The target was the inhibitor of cysteine peptidase from Trypanozoon, a small protein that blocks papain-like proteases. Its binding site combined a short helical turn, the edge of a strand and several loops, and the binder was a nanobody of 120 residues.

Target sequence: MSHNLFTEEDNNKTIRMVIGETFTIELKSNPTTGYTWLRSGLAGTELSDCTFAIQSKFNNRAPHDNHKNHRRLLVGAGGTMVLEVKALKPGKHTLSLAYGRPWVGFNAAAKRYNIHVEATA

Starting nanobody: QVQLQESGGGLVQAGGSLRLSCAASGSISILFSMGWYRQAPGKQRELVAHSPSDGTTDYADSVKGRFTISRDNAKNTVYLQMNSLKPEDTAVYYCNALFLDSSNYFRFYWGQGTQVTVSS

Computed backbone of the complex, before any changes:
């Protein structure tokens, strides 16, 4: 089965999946400003808990660029934060994210993103 | 593995100065920001100063005009110059860094902390 890919256009969507399957969220991000996507209820840039296992990567280049490692970011450079998400618990869960500075915290961040997950065993 | 090494804490009289340093070492691909937080007994950890790589700085209101954050990017090191210290500045000071590791993962690491004690 092909992997599901979600972007800002999919904010507040509900997805159905089986535990252990993964999906990908791609969100615009410019970490040179200190901003990144933060998760509700977790400290700093922590994204994983007992409900979701999440790995995050950053992509700041066009797809045909042959670099294997990260490019150096210039002031004002932006890119895409890539979240690889695995559901760990059955039931209805919400993945709630906010675009903010980790040292300011989730609650102060205004730009929000949510995906509602209905996971079956 | 990435490590954050703080130094420069200690005991100082009110009105005095201290300079904290924090060096980030290890497998860092891109270092986005470094900063300083503090935690006094019985209180939540709070921002003191943060220095993203875009050249901006952010200070807590309580330290503006007294504290200055600076960076040496060649050494992946952040400094906090603390002047006109007050007893209420007494806390453990933590360095942090936002970076990409050599595997392209976002990391937000904390140092072990350094004690600053300001006597009245």
């Amino acid at each position: 089965m092909s992997h599901n890919l979600f972007t800002e256009e999919d904010n507040n969507k509900t997805i159905r999946m089986v535990i252990g399957e993964t999906f990908t969220i791609e969100l615009k991000s410019n970490p040179t400003t200190g901003y990144t996507w933060l998760r509700s209820g977790l400290a700093g840039t922590e994204l994983s808990d007992c409900t979701f296992a999440i790995q995050s990567k950053f992509n700041n280049r066009a797809p045909h660029d042959n670099h294997k490692n990260h490019r150096r970011l210039l002031v004002g450079a932006g890119g895409t934060m890539v979240l690889e998400v695995k559901a760990l618990k059955p039931g209805k869960h919400t993945l709630s994210l906010a675009y903010g500075r980790p040292w300011v915290g989730f609650n102060a961040a205004a730009k929000r993103y949510n995906i509602h997950v209905e996971a079956t065993a | 593995q990435v490590q954050l090494q703080e130094s420069g804490g200690g005991l100082v009289q009110a009105g005095g100065s201290l300079r904290l340093s924090c060096a980030a070492s290890g497998s860092i691909s891109i270092l986005f920001s470094m900063g300083w937080y503090r935690q006094a007994p019985g209180k939540q950890r709070e921002l003191v100063a943060h220095s993203p790589s875009d050249g901006t700085t952010d200070y807590a209101d309580s330290v503006k005009g007294r504290f200055t954050i600076s960076r040496d990017n060649a050494k992946n090191t952040v400094y906090l110059q603390m002047n006109s210290l007050k007893p209420e500045d007494t806390a453990v000071y933590y360095c942090n860094a936002l970076f990409l590791d050599s595997s392209n993962y976002f990391r937000f690491y904390w140092g072990q902390g350094t004690q600053v004690t300001v006597s009245s």

Residues are numbered sequentially along each chain, with no antibody numbering scheme. All structures and outcomes here were computational predictions of the interface, and none was measured.

In the starting model, the nanobody's CDR1 and CDR2 met the target's helical turn, P31 to T33. CDR3 ran along the target strand from S56 to F58, while framework and CDR2 side chains gathered around target W103. Each round made one swap in the parent, meaning the best design up to that point.

Round 1 tried R107P in CDR3, where the arginine only grazed target T45. From what the model said, the swap likely had no effect on binding, and the parent stayed. Proline rested against T45, and the binder's T56 and D58 gained hydrogen bonds to target R101 and W103, respectively. Binder Y37, Y105 and F106 each gave up some packing, so gains and losses may have cancelled.

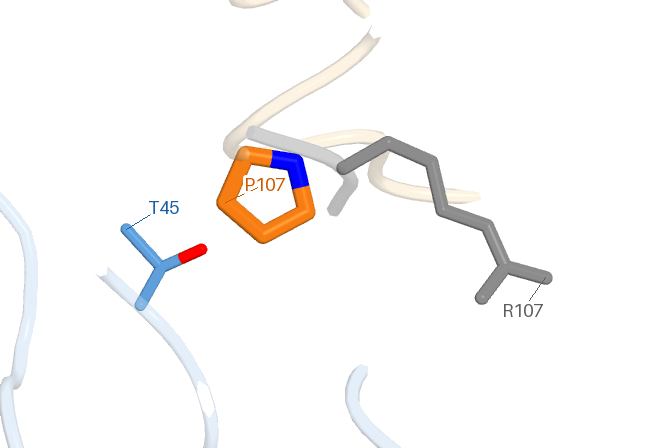
R107P beside target T45, with the old side chain in gray, the new one in orange and the target in blue. Each close-up shows one of several predicted models, with close polar atoms joined by dashes; the discussion ignores those that don't recur across predictions.

Round 2 made I30L in CDR1, where isoleucine lay against target H70 and L73. With leucine engineered in, the target was predicted to find the binder an essentially unchanged partner, and I30 was kept. Leucine held no lasting contact with the target, which suggested that the isoleucine's contacts had contributed little.

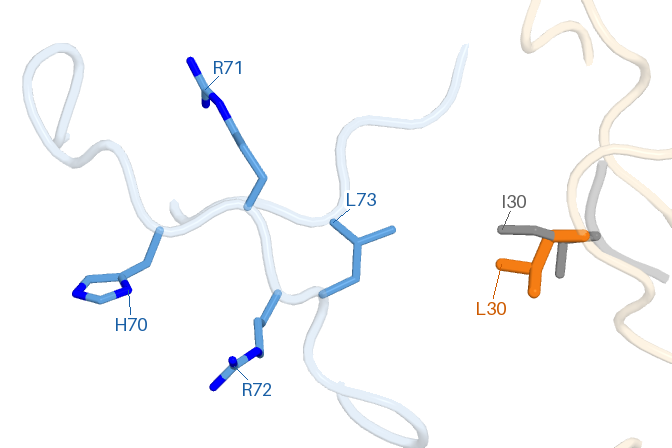
I30L with target H70, R71, R72 and L73.

Round 3 tested L100Q in CDR3, where leucine leaned on the ring of target F58. Were the binder to take on this swap, the predicted result would be a loss of binding, so it was dropped. The model could not place the variant with confidence, leaving no new contacts to interpret. A polar amide was plausibly a poor substitute for hydrocarbon against an aromatic ring.

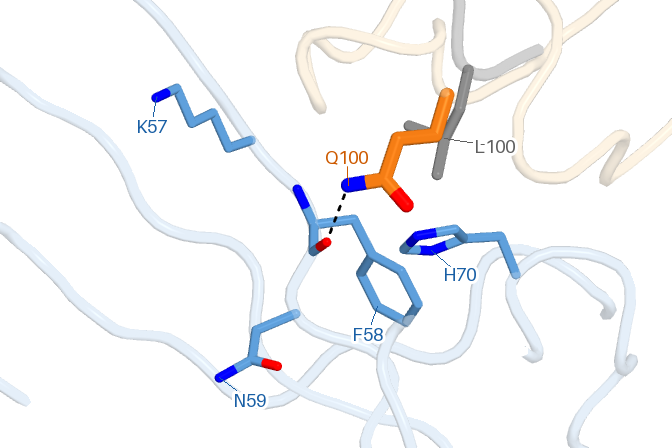
L100Q with target K57, F58, N59 and H70.

Round 4 introduced H50L in CDR2, where histidine touched target W103. The predicted effect was that binding got stronger, and this design became the parent. Leucine lay against target R101 instead. Binder D58 formed a salt bridge with that arginine, Y37 hydrogen-bonded to the backbone of target P102, and W110 reached target W103, although binder L47 and P52 lost touch with it and F108 left target G44. The nonpolar side chain may have suited the arginine's hydrocarbon stem and let this loop settle more favorably.

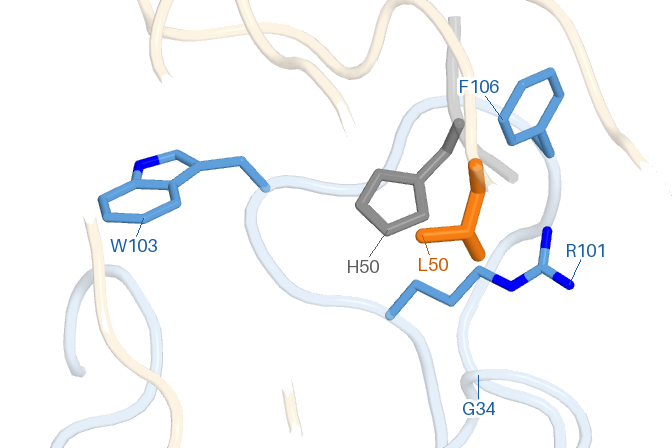
H50L with target G34, R101, W103 and F106.

Round 5 turned to D54Q in CDR2. The aspartate sat against target T32, and the two shared a hydrogen bond between their backbones. This swap was expected to weaken the complex, and it was not kept. Glutamine still touched T32, but the backbone bond was gone. The longer side chain may have disturbed the close approach of CDR2 to the helical turn.

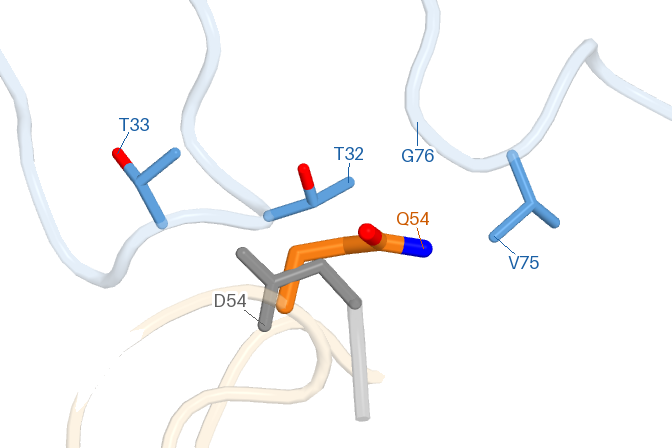
D54Q with target T32, T33, V75 and G76.

Round 6 tried I30Y, with the CDR1 isoleucine now touching target L73. Applied to the parent, the swap was about neutral for predicted binding, so isoleucine stayed. Tyrosine lay against target V75 instead. Taken with the leucine result, this suggested a tolerant position at the rim of the site.

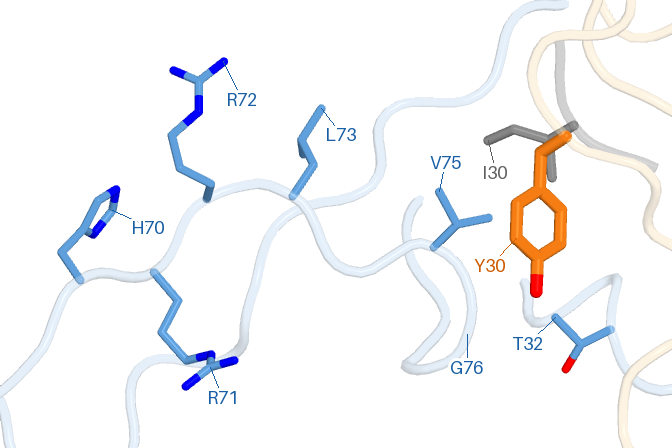
I30Y with nearby target residues, including T32, H70, L73 and V75.

Round 7 made F32W in CDR1, where phenylalanine nestled among target P31, T32 and F58. According to the model, this likely diminished binding, and the parent was retained. Tryptophan reached the same residues, but binder F106 lost its contact with target P31. The larger ring may have crowded a surface that the two binder side chains had shared.

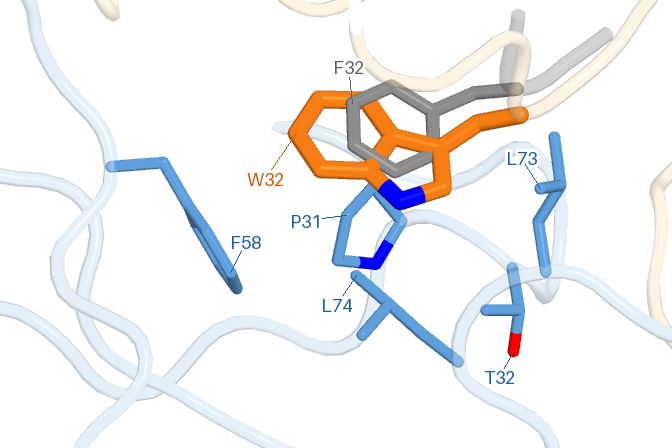
F32W with target P31, T32, F58, L73 and L74.

Round 8 tested S53L in CDR2, where serine's link to the target was a backbone hydrogen bond with T32. With this swap built in, the target was predicted to find the binder a tighter partner, and the design was carried forward. Leucine preserved the bond and added packing against T32. Nearby, binder D54 gained contact with target T33, and binder T56 formed hydrogen bonds to target R101. Extra nonpolar cover over the threonine probably helped seat the whole loop.

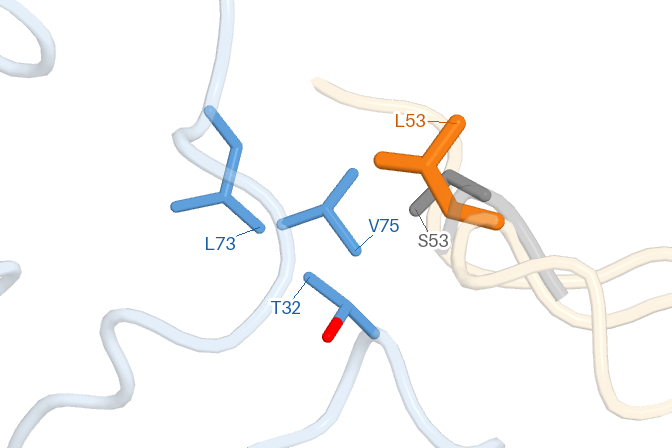
S53L with target T32, L73 and V75.

Round 9 introduced F106L in CDR3. The phenylalanine touched target P31, S56, K57, F58 and M81, and its backbone hydrogen-bonded to that of S56. Were the binder to adopt leucine here, the modelled result would be an improvement in binding, so this became the parent. Leucine retained the S56 bond and the M81 contact, while binder N104 now bonded to target F58 through its own backbone. A somewhat smaller hydrophobe may have let CDR3 pair better with the strand, despite touching less of the target.

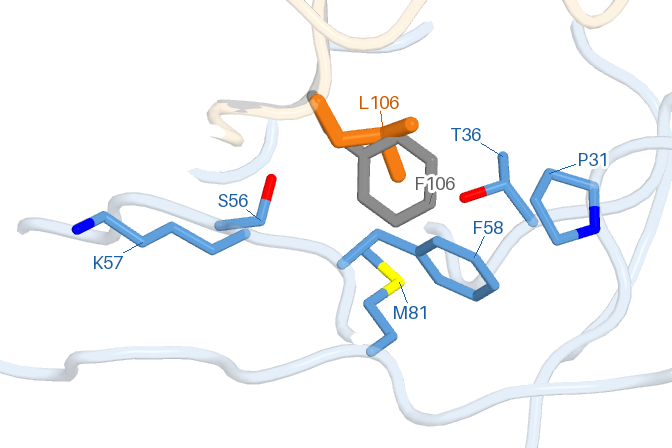
F106L with target P31, T36, S56, K57, F58 and M81.

Round 10 tried Y105T in CDR3, where tyrosine hydrogen-bonded to target Q55 and lay along Q55 and K57. The predicted effect was weaker binding, and the swap was set aside. Threonine merely brushed target S56 and K57. Binder S103 gained a backbone hydrogen bond to K57, but L106 lost its bond to S56. In this parent, the short side chain apparently did too little to replace the tyrosine's contacts.

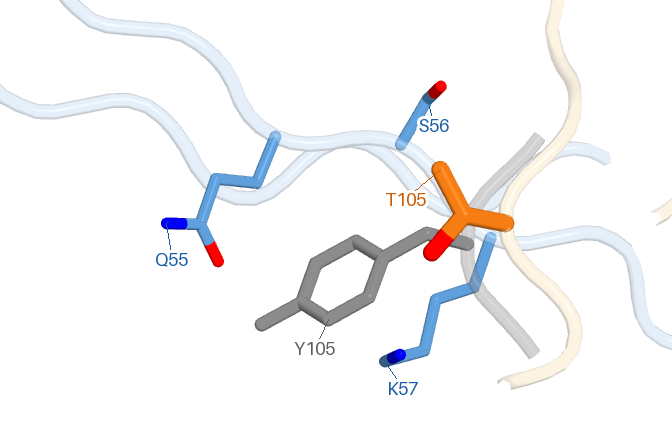
Y105T with target Q55, S56 and K57.

Round 11 made F32E, at a CDR1 phenylalanine that now touched target P31, T32, F58 and L73. The swap was expected to weaken the complex greatly, and it was discarded. No reliable arrangement of the complex emerged. A likely reason was that glutamate removed the ring's packing and brought a charge, which is costly to strip of water, into a largely nonpolar patch.

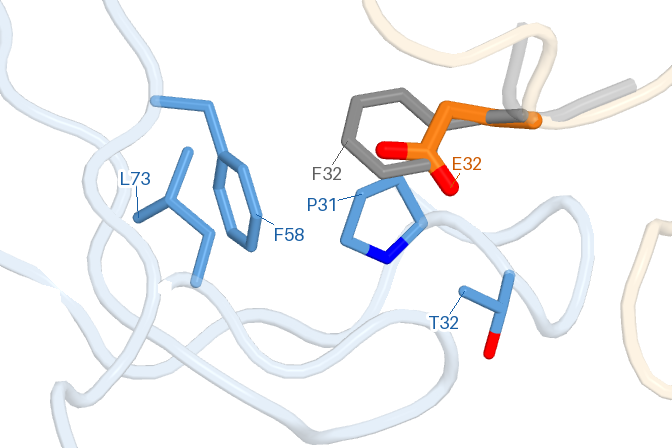
F32E with target P31, T32, F58 and L73.

Round 12 tested S103N in CDR3, where serine made only glancing contact with target K57. Applied to the parent, it was roughly neutral for computed binding, and serine remained. Asparagine was just as marginal to the interface, which probably explained the result. Binder I30 and F32 lost contact with target L73 at no evident cost.

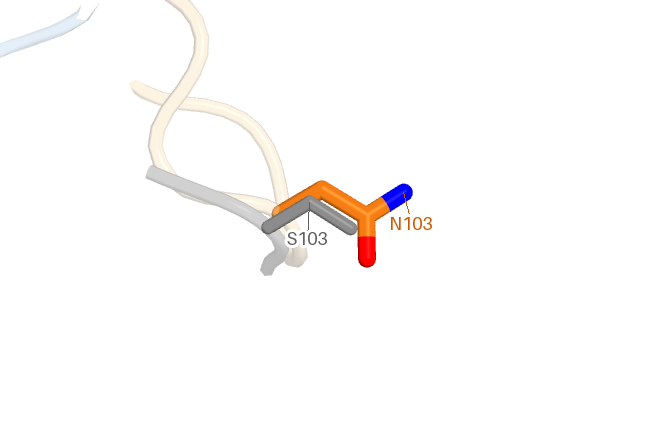
S103N, with no target residue near enough to be drawn.

Round 13 introduced L106A, where the CDR3 leucine met target M81 and shared a backbone hydrogen bond with target S56. From what the model said, this likely reduced binding, so leucine stayed. Alanine only skimmed the strand, losing both interactions. Binder Y105 let go of target Q55 and F32 of target L73, though F108 gained target T36. Alongside round 9, this suggested a size optimum: phenylalanine was more than the space wanted, and alanine too little.

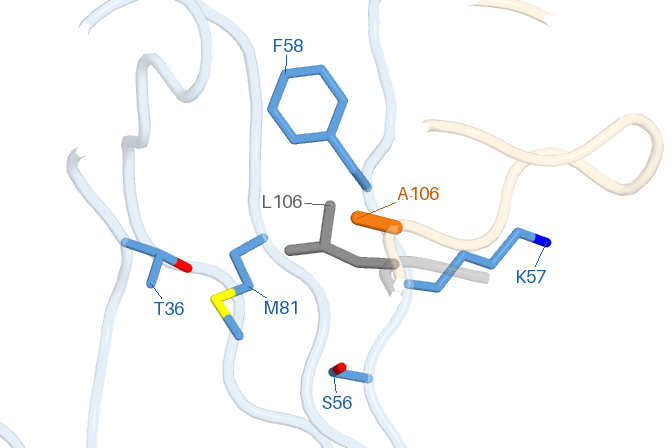
L106A with target T36, S56, K57, F58 and M81.

Round 14 tried D54E in CDR2, where aspartate touched target T32 and T33 and kept its backbone bond to T32. With glutamate engineered in, the target was predicted to find the binder a far looser partner, and the swap was rejected. The backbone bond survived, but the side chain traded T33 for target V75. Binder T56 lost a hydrogen bond to target R101, and I30 and F32 left target L73. Since glutamate kept the charge and both it and glutamine were longer than aspartate, length was the likely problem.

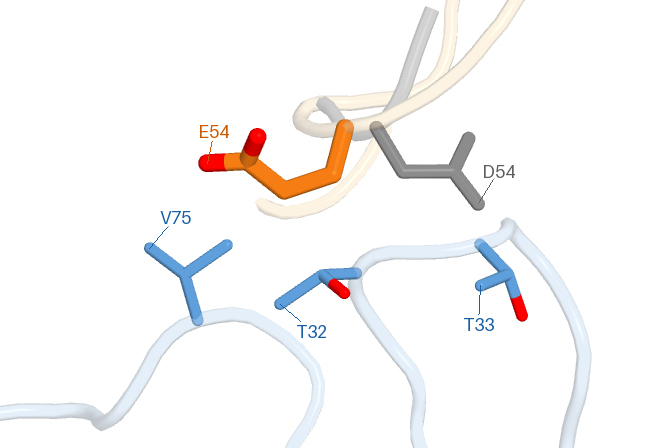
D54E with target T32, T33 and V75.

Round 15 made S33A in CDR1, where serine lay at the very edge of contact with target G34. Were the binder to take on alanine, the predicted result would be better binding, and this design became the parent. Alanine touched target W103, as did binder L47 and L50, and Y37 hydrogen-bonded to the tryptophan's backbone. Binder R45 lost contact with W103, and I30 and F32 with target L73. Removing the hydroxyl probably gave the tryptophan ring a more uniformly nonpolar cradle.

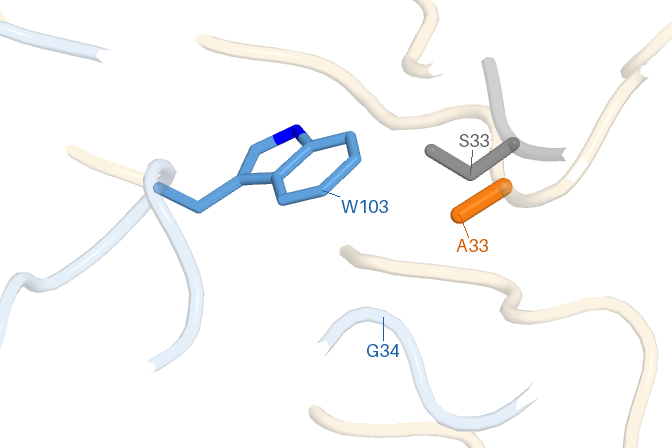
S33A with target G34 and W103.

Round 16 tested S103Y, at the CDR3 serine that scarcely reached target K57. The computed effect was that binding got neither stronger nor weaker, and the parent stood. Even tyrosine only grazed K57. As with asparagine, the side chain seemed to have little of the target within reach.

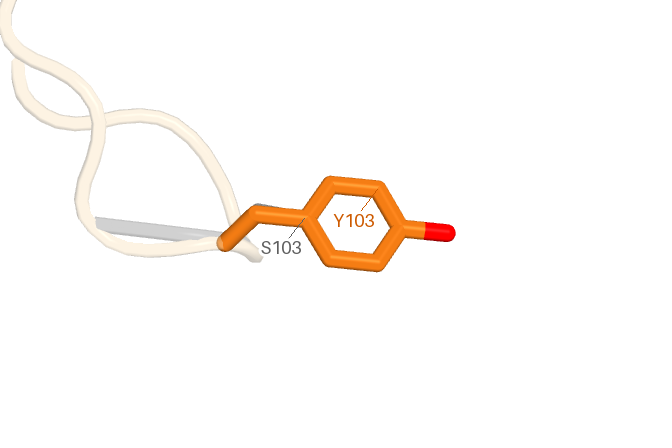
S103Y, with no target residue close enough to appear.

Round 17 returned to Y105T, with the tyrosine still hydrogen-bonded to target Q55 and lying along Q55 and K57. The swap was expected to strengthen the complex, and it was kept. Threonine now hydrogen-bonded to the backbone of target S56. Binder S103 and F108 gained backbone hydrogen bonds to target K57 and T45, respectively, and L106 reached target P31, while L47 lost target V104. This parent differed from that of round 10 only by S33A, which may have shifted the binder enough for threonine to engage the strand. The same swap could thus have opposite predicted effects in different backgrounds.

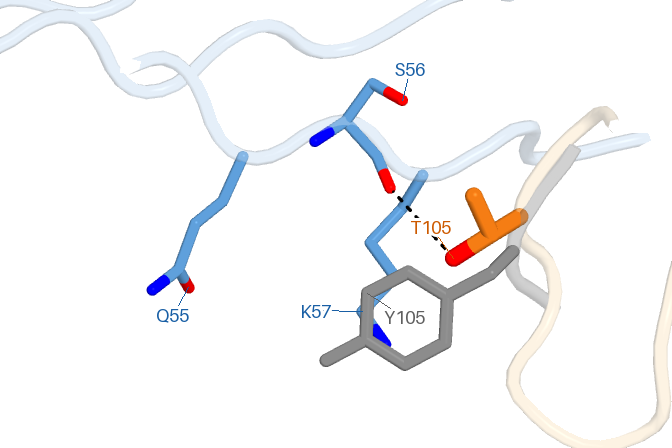
Y105T with target Q55, S56 and K57.

The best design overall carried S33A/H50L/S53L/Y105T/F106L. It was predicted to bind far better than the starting nanobody, and its interface was modelled with confidence.

Final nanobody: QVQLQESGGGLVQAGGSLRLSCAASGSISILFAMGWYRQAPGKQRELVALSPLDGTTDYADSVKGRFTISRDNAKNTVYLQMNSLKPEDTAVYYCNALFLDSSNTLRFYWGQGTQVTVSS

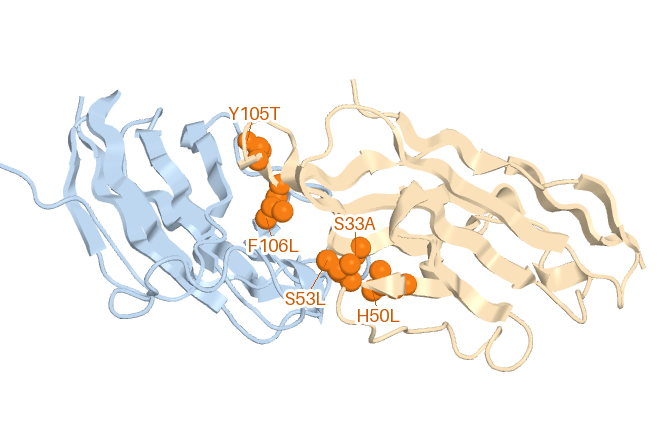
The whole final complex, with the target in pale blue, the binder in pale orange and the changed side chains as orange spheres.

The predictions favored a binder that held three parts of this target. Around target W103 and R101, they preferred nonpolar side chains, alanine at binder position 33 and leucine at 50. Binder Y37, L47, N96, L98 and F108 completed the tryptophan's surroundings, and T56 hydrogen-bonded to the arginine. At the helical turn, they favored phenylalanine at 32, leucine at 53 and the short aspartate at 54, the last two bonding through their backbones to target T32. Along the strand from target S56 to F58, they favored hydrogen bonds involving the backbone, supported by leucines at binder positions 100 and 106. Threonine at 105 helped there only once A33 was present.

Binder positions 30, 103 and 107 tolerated the swaps tried but offered no predicted gain. The changes to avoid, according to the models, were a charge or a larger ring at 32, a longer side chain at 54, a polar amide at 100, and a side chain as small as alanine at 106.